# Editing a nanobody against a putative quinol monooxygenase from Simiduia

The starting design is a 123-residue nanobody (VHH) that sits across helices, strands and loops of its target, a putative quinol monooxygenase from Simiduia. All structures and outcomes here are computed predictions, not measurements.

Target sequence: MSATRINRFVAKAGQADALKLFLTELIPYITASPGCESCELLQQESQKTEFFIVEKWHDKAAHQASVAGFPKDKIQSAMALLAEAPQGNYYQRC

Starting design: QVQLQESGGGLVQAGGSLRLSCAASGRTFSIIVMGWFRQAPGKEREFVTAIDLFFGIANYADSVKGRFTISRDNAKNTAYLQMNSLKPEDTAVYYCAGETDWDYTKPSAYDYWGQGTQVTVSS

Structure prediction before any mutation:
Amino acid sequence: MSATRINRFVAKAGQADALKLFLTELIPYITASPGCESCELLQQESQKTEFFIVEKWHDKAAHQASVAGFPKDKIQSAMALLAEAPQGNYYQRC
Amino acid sequence: QVQLQESGGGLVQAGGSLRLSCAASGRTFSIIVMGWFRQAPGKEREFVTAIDLFFGIANYADSVKGRFTISRDNAKNTAYLQMNSLKPEDTAVYYCAGETDWDYTKPSAYDYWGQGTQVTVSS
Repeated sequence: MSATRINRFVAKAGQADALKLFLTELIPYITASPGCESCELLQQESQKTEFFIVEKWHDKAAHQASVAGFPKDKIQSAMALLAEAPQGNYYQRC
Repeated sequence: QVQLQESGGGLVQAGGSLRLSCAASGRTFSIIVMGWFRQAPGKEREFVTAIDLFFGIANYADSVKGRFTISRDNAKNTAYLQMNSLKPEDTAVYYCAGETDWDYTKPSAYDYWGQGTQVTVSS
């Protein structure tokens, strides 16, 4: 029932600060979404272009509703900053 | 504009596997969802699967869940459809599609389409 979502983001060379800014602004939206229990933004210590967002959700449906409500024009702008497609999966507590 | 080109179709025996590719070119950053649809002779084009390109959420038609997997390689601007445990009823022309919105289950929501690749599953 509960779901953990982990997404990996990699910025283009020279775009790490811009991506960090975008992902930092994304955290309040995720945290305020119904069913969000927690949300953390992580940056890799050495590879400054690599980021993870770790999200805890009441269920998968709450996460999917949050995604559906996010402004599409902001997504398009963020896509231009990425070196590769974000990788995301659901995980369960062991 | 965005251009989509499918490949990897062919003839396969029931129970077999195929992997379809969809290469995107042009203004590919404008696409936020990539999907696969199929059309059998005499039938309407139907949803198979789609994946959003930012959050990575994939959705599947009930008829293909557990057998088909969508994935992507953004460095190559390519989406893949891995089709396992193929059945004769999977025979169709498979189309890759791209859209600039989240409404990924309806053909009318997609802005860009490939030419299609034939998949034939013999019994």

Residues are numbered sequentially along each chain, not by an antibody scheme. In the binder's CDR2, Phe54 lies in a hydrophobic pocket formed by target Phe9, Phe22, Ile75, Ala78, Met79, Leu82 and Pro86. Binder Phe55 rests against target Val67, Phe70 and Ile75, and its backbone, like that of neighbouring Gly56, hydrogen-bonds to target Arg5. Binder Ile57 meets a target helix at His63, Gln64 and Val67.

The binder's Ile32 in CDR1 and Trp102 in CDR3 both touch target Lys72 and Ile75, while its Asp101 forms a salt bridge with that lysine. Its framework residues Arg72 and Asn74 reach the target's Glu84 to Pro86.

Each trial edits the best design so far, called the template, and is compared with it.

## Trial 1: S30A+L53Y+F54N

If we introduce S30A+L53Y+F54N, we expect looser binding, so the template stays. The variant has no reliable pose. Binder Ser30 had a backbone hydrogen bond to target Gln76, and binder Leu53 only grazed the surface. Putting a polar asparagine into the hydrophobic pocket is a plausible cost, but the edits cannot be separated.

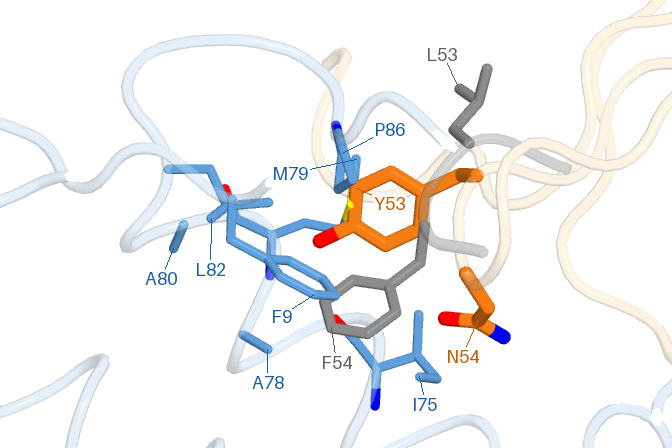
F54N and L53Y laid onto the template's pose near target Phe9, Ile75, Met79 and Pro86, with old side chains gray, new ones orange and target residues blue. Throughout, dashed lines are the polar contacts of just the one model drawn; the discussion ignores those that don't recur across predictions.

## Trial 2: S30D+F54D+G56A

Checked in silico, S30D+F54D+G56A looks like a downgrade and is dropped. The binder cannot be placed with confidence. Aspartate at its position 54 would bury a charge where a ring lay against target Ile75, Met79 and Leu82. That is usually costly, though the other edits may contribute.

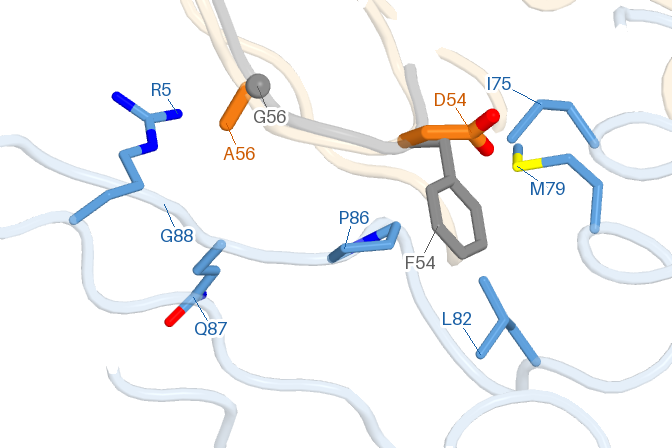
F54D and G56A laid onto the template's pose, with target Arg5, Ile75, Met79 and Pro86.

## Trial 3: F29Q+S30P+F55Y

Our model suggests that F29Q+S30P+F55Y hinders recognition of the target, and the template is unchanged. No dependable pose emerges. Proline could distort the binder backbone that bonded to target Gln76, and tyrosine brings a hydroxyl toward nonpolar target Val67, Phe70 and Ile75. Binder Phe29 had little contact to lose, but no single edit can be blamed.

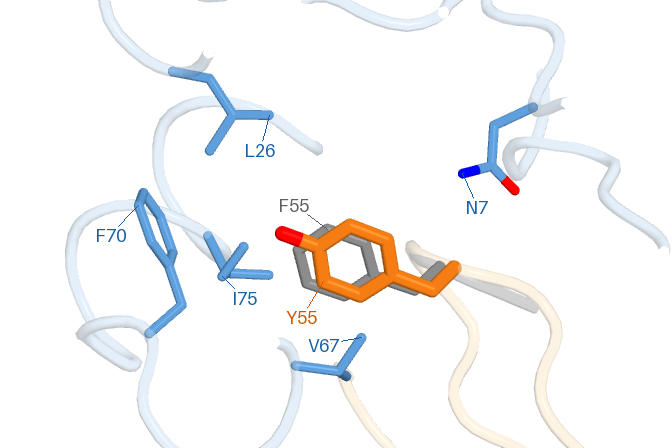
F55Y with target Asn7, Leu26, Val67, Phe70 and Ile75.

## Trial 4: I57A+W102Y

With I57A+W102Y in place, the binder is predicted to outperform the template, and both edits carry forward. Binder Ala57 keeps target Val67 but gives up His63 and Gln64. Binder Tyr102 still meets target Val67, Ala68 and Lys72, losing Ile75 and a hydrogen bond to the Phe70 backbone. Meanwhile binder Asp52 gains contact with target Val67. Smaller side chains may let the loops settle differently, but the contacts do not readily explain the gain.

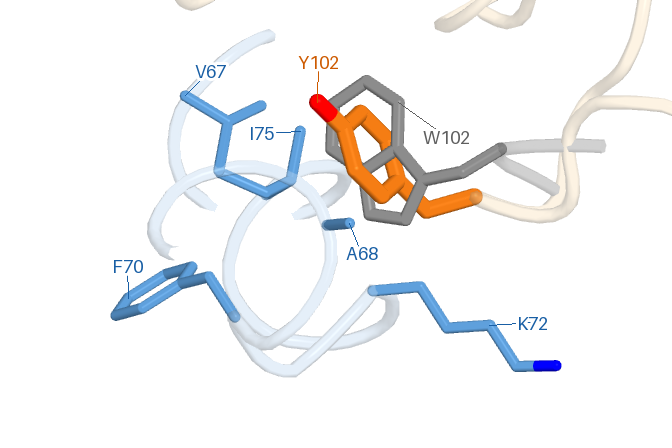
W102Y with target Val67, Ala68, Phe70, Lys72 and Ile75.

## Trial 5: F29Y

If we introduce F29Y, the prediction is looser binding, and the edit is set aside. Binder Phe29 only brushed target Met79, and the variant's pose is uncertain, so contacts offer no explanation. This residue often supports the CDR1 fold, which an added hydroxyl might disturb.

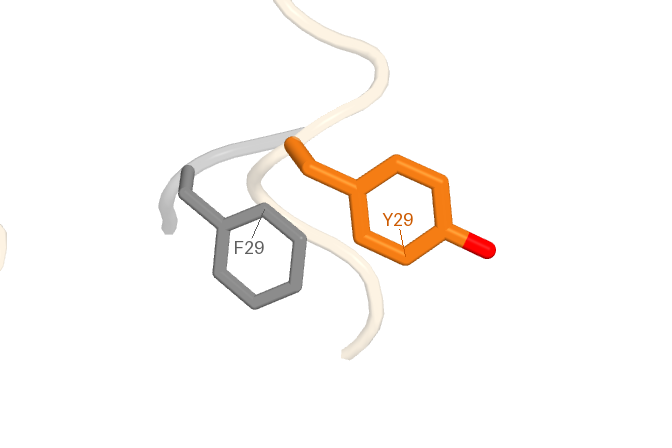
F29Y, with no target residue near enough to draw.

## Trial 6: G56V

Checked in silico, G56V looks like an upgrade and joins the template. Binder Val56 keeps glycine's backbone hydrogen bond to target Arg5 and adds packing against target Pro86, Gln87 and Gly88. Binder Phe55 also gains a backbone bond to target Asn7. Valine favors an extended backbone, so it probably both fills empty space and steadies CDR2 along the target strand.

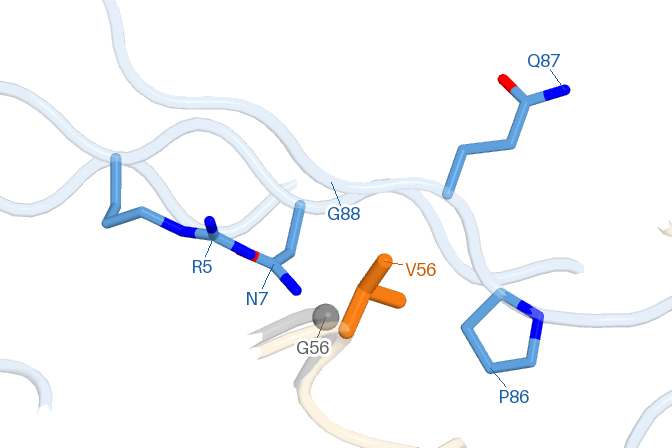
G56V with target Arg5, Asn7, Pro86, Gln87 and Gly88.

## Trial 7: I32L+D101G+Y102W

Our model suggests that I32L+D101G+Y102W enhances recognition of the target, and all three edits are kept. Binder Leu32 retains target Ile75 and trades Lys72 for Gln76. Binder Asp101 has no steady contact in this template, and neither does its replacement. Binder Tyr102 had come to rest on target Lys72 alone; the restored tryptophan adds target Ile75 and a hydrogen bond to the Val67 backbone. Binder Asp52 loses its packing on that valine. The larger ring may cover this patch better, but its share of the gain is unknown.

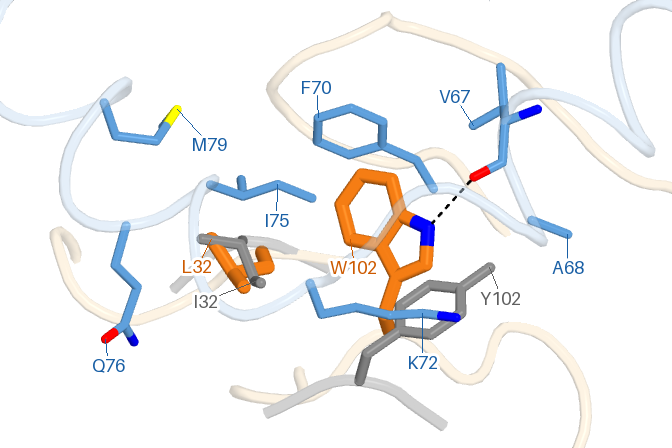
Y102W and I32L with target Val67, Lys72, Ile75 and Gln76.

## Trial 8: S30G+D52G+F55S

With S30G+D52G+F55S in place, the binder is predicted to fall far below the template, which stays. No trustworthy pose is found. Binder Ser30 and Asp52 hardly touched the target, whereas binder Phe55 lay against target Leu26, Val67 and Phe70. Losing that ring is the likeliest cause, although the new glycines could also loosen the loops.

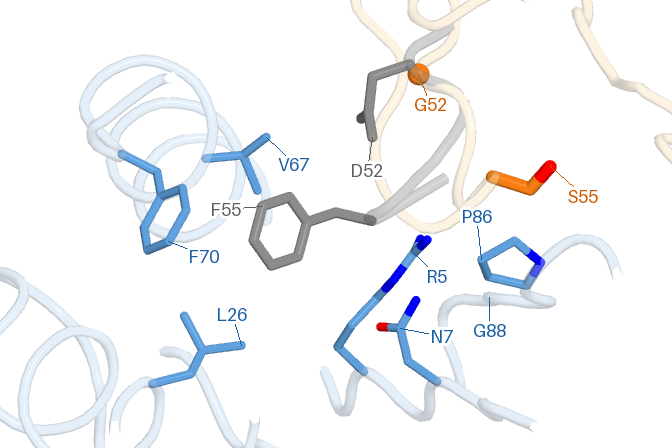
F55S and D52G laid onto the template's pose, with target Arg5, Asn7, Leu26, Val67 and Phe70.

## Trial 9: V56G

If we introduce V56G, we expect much looser binding, so valine stays. Binder Gly56 still bonds to target Arg5 but loses the packing on target Pro86 and Gln87. New contacts, from binder Phe54 to target Pro86 and binder Thr100 to target Gln76, do not compensate. This reversal supports trial 6: valine appears to offer something beyond the backbone bond.

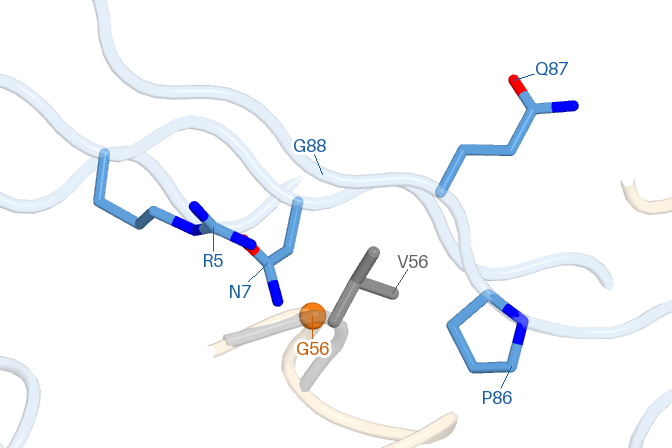
V56G with target Arg5, Asn7, Pro86, Gln87 and Gly88.

## Trial 10: F55Y

Checked in silico, F55Y looks like a major downgrade and is discarded. Binder Phe55 combined backbone bonds to target Arg5 and Asn7 with packing on target Leu26, Val67 and Phe70; the variant has no credible placement. Only a hydroxyl is added, which suggests that this site is too snug or too nonpolar to accept it.

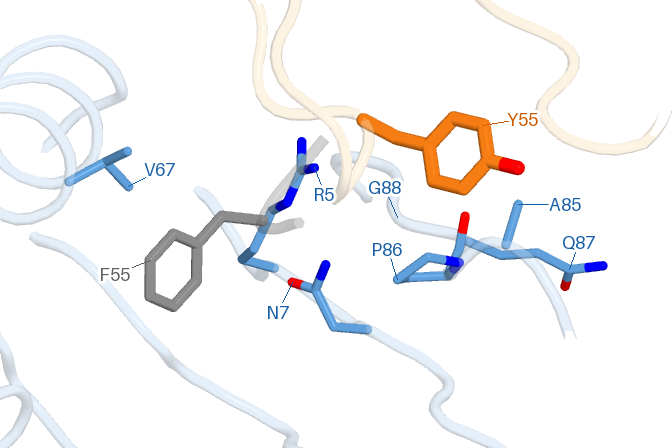
F55Y laid onto the template's pose, with target Arg5, Asn7, Val67 and Pro86.

## Trial 11: F54T

Our model suggests that F54T severely hinders recognition of the target, so it is not kept. The pose becomes uncertain. Threonine is probably too short and polar to replace a ring enclosed by target Phe9, Phe22, Ile75, Ala78, Met79 and Leu82. The same reasoning fits asparagine and aspartate in trials 1 and 2.

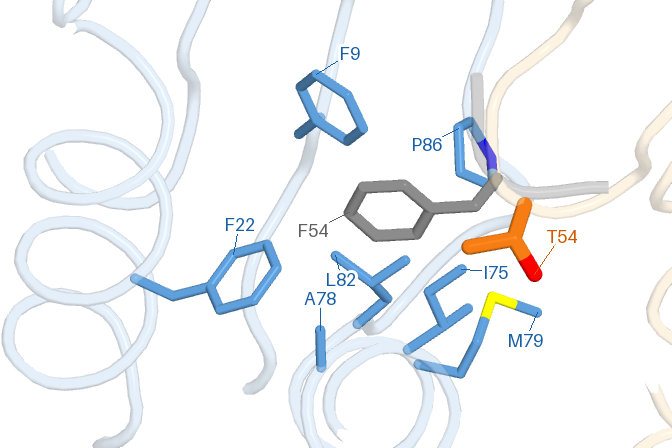
F54T laid onto the template's pose, with target Phe9, Phe22, Ile75, Met79 and Leu82.

## Trial 12: V56G+A58T

With V56G+A58T in place, the modelled binder greatly underperforms the template and is dropped. Binder Val56 lay on target Pro86 and Gln87, and binder Ala58 made a backbone bond to target Gln64; the new contacts cannot be read reliably. Since V56G alone gives a large predicted loss, this says little about threonine.

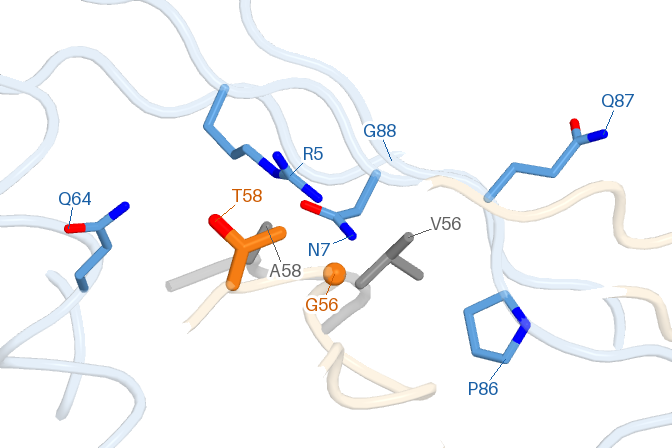
V56G and A58T with target Arg5, Gln64, Pro86 and Gln87.

## Trial 13: L53W+V56G

If we introduce L53W+V56G, computed binding is far looser, and the template holds. Binder Trp53, like leucine, only skims the target. Binder Gly56 loses valine's packing, and the hydrogen bonds from binder Phe55 to target Asn7 and binder Arg72 to target Pro86 disappear. Binder Phe29 gains target Glu84 and Ala85, and binder Phe54 gains target Pro86, but these apparently cannot replace the valine.

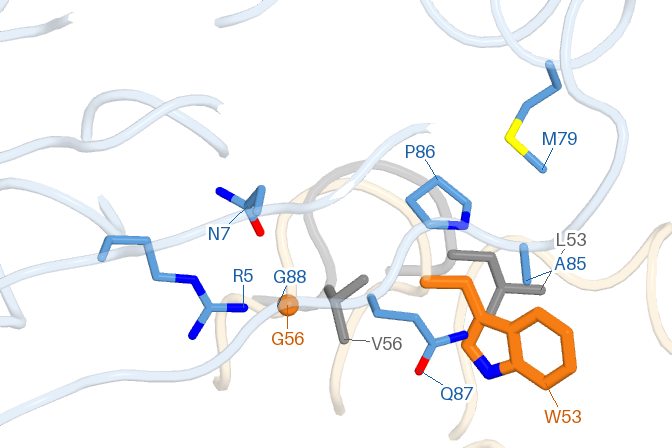
V56G and L53W with target Arg5, Asn7, Met79, Ala85 and Pro86.

## Trial 14: V56G+W102F

Checked in silico, V56G+W102F looks like a steep downgrade, and neither edit is retained. The variant finds no convincing pose. Phenylalanine lacks the ring NH with which binder Trp102 can bond to the target's Val67 backbone, and it offers less surface to target Lys72 and Ile75. Removing the valine could account for the result by itself, however.

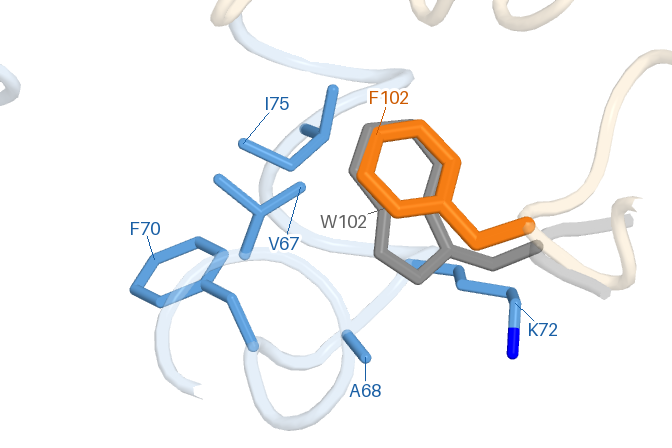
W102F with target Val67, Ala68, Phe70, Lys72 and Ile75.

## Trial 15: L53W+A57Y

Our model suggests that L53W+A57Y hinders recognition of the target, leaving the template as it is. Binder Trp53 stays marginal. Binder Tyr57 keeps target Val67 and adds packing and a hydrogen bond to target Gln64, but binder Ala58 loses its backbone bond to that glutamine. The bulky side chain may displace a more useful interaction, though tryptophan could also carry a cost.

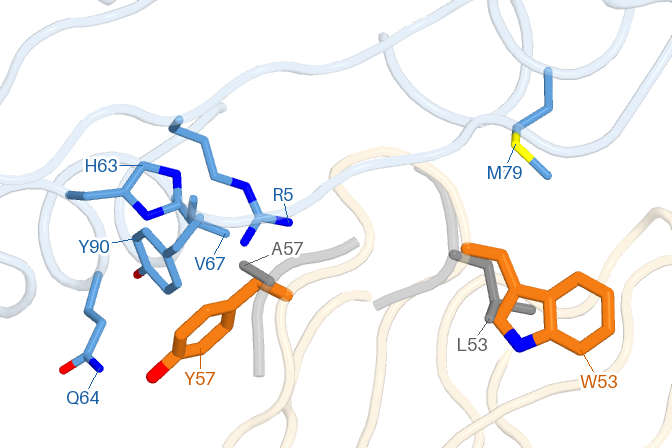
A57Y and L53W with target His63, Gln64, Val67 and Met79.

## Trial 16: L53M

With L53M in place, the binder is predicted to outperform the template and replaces it. Binder Met53 makes the same glancing contact with target Met79 and Pro86 as leucine, so the contacts do not explain the gain. A flexible, unbranched chain may simply fit the rim more easily.

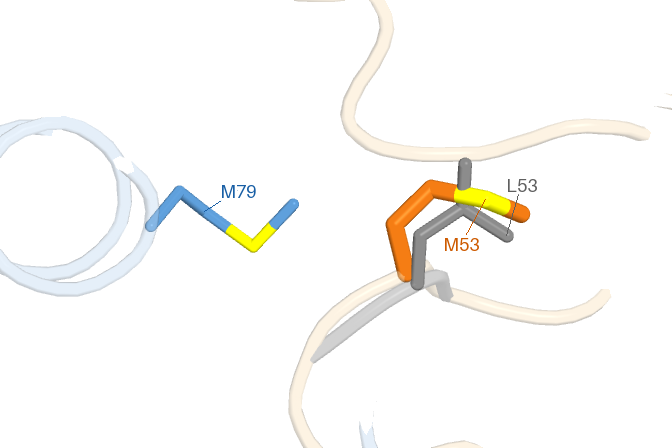
L53M with target Met79.

## Trial 17: F55K

If we introduce F55K, we expect much looser binding, so phenylalanine remains. The variant cannot be positioned reliably. Lysine would bring a charge among target Leu26, Val67, Phe70 and Ile75, where the ring sat. Together with the tyrosine and serine variants, this points to a site that tolerates polar groups poorly.

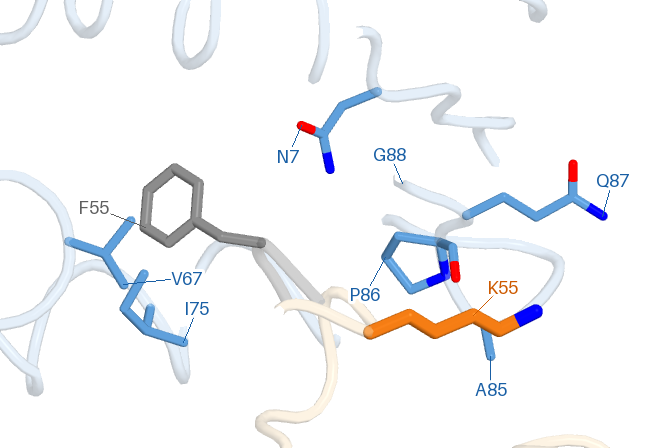
F55K laid onto the template's pose, with target Asn7, Val67, Ile75 and Pro86.

## Trial 18: Y104R

Checked in silico, Y104R looks like an upgrade and is adopted. Binder Tyr104 grazed target Val67, and arginine lightly touches both that residue and target Ala68. No salt bridge or hydrogen bond appears, so the reason for the gain is unclear.

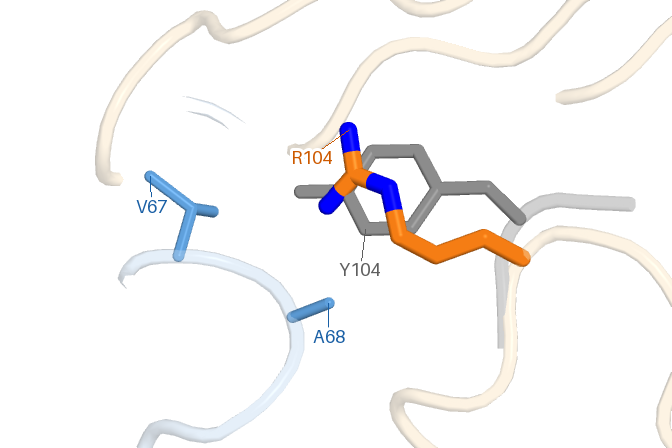
Y104R with target Val67 and Ala68.

## The final design

The best design comes from trial 18 and carries I32L+L53M+G56V+I57A+D101G+Y104R relative to the start. It is predicted to bind far better than the starting design, and its interface is modelled with confidence.

Final sequence: QVQLQESGGGLVQAGGSLRLSCAASGRTFSILVMGWFRQAPGKEREFVTAIDMFFVAANYADSVKGRFTISRDNAKNTAYLQMNSLKPEDTAVYYCAGETGWDRTKPSAYDYWGQGTQVTVSS

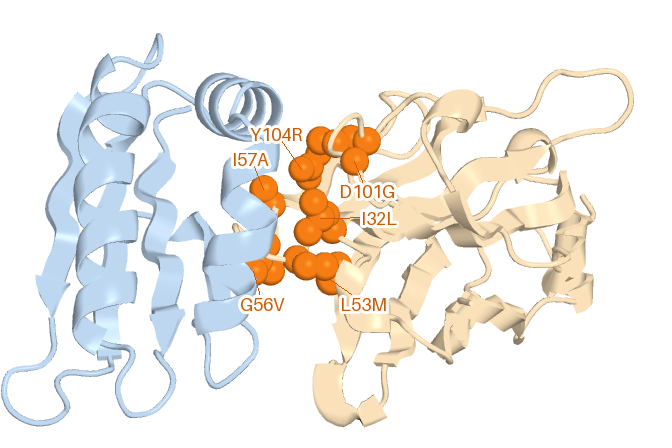
The whole final complex, with the target pale blue, the binder pale orange and side chains that differ from the start as orange spheres.

## What this target wants from a binder

The predictions favor a hydrophobic CDR2 built on Phe54, Phe55 and Val56. Binder Phe54 fills the pocket around target Phe9, Phe22 and Met79. Binder Phe55 sets a plain aromatic ring against target Leu26, Val67, Phe70 and Ile75 while its backbone bonds to target Arg5 and Asn7. Binder Val56 supplies a compact, branched side chain against target Pro86 and Gln87.

Around this core, the favored binder has Trp102 and Leu32 on the target surface between Val67 and Gln76, and a small Ala57, with the neighbouring backbone bonded to target Gln64. These choices, like the binder's Gly101, are tested only in combination. Its Met53 and Arg104 each improve predicted binding alone despite making little contact. Its framework Arg72 and Asn74 meet target Pro86 and Ala85, respectively, but are never varied.

The predictions argue against small polar or charged residues at binder position 54, a charge or even an added hydroxyl at 55, glycine at 56 and tyrosine at 29. Bulky aromatics at binder positions 53 and 57 also look unfavorable, though that evidence comes only from combined edits.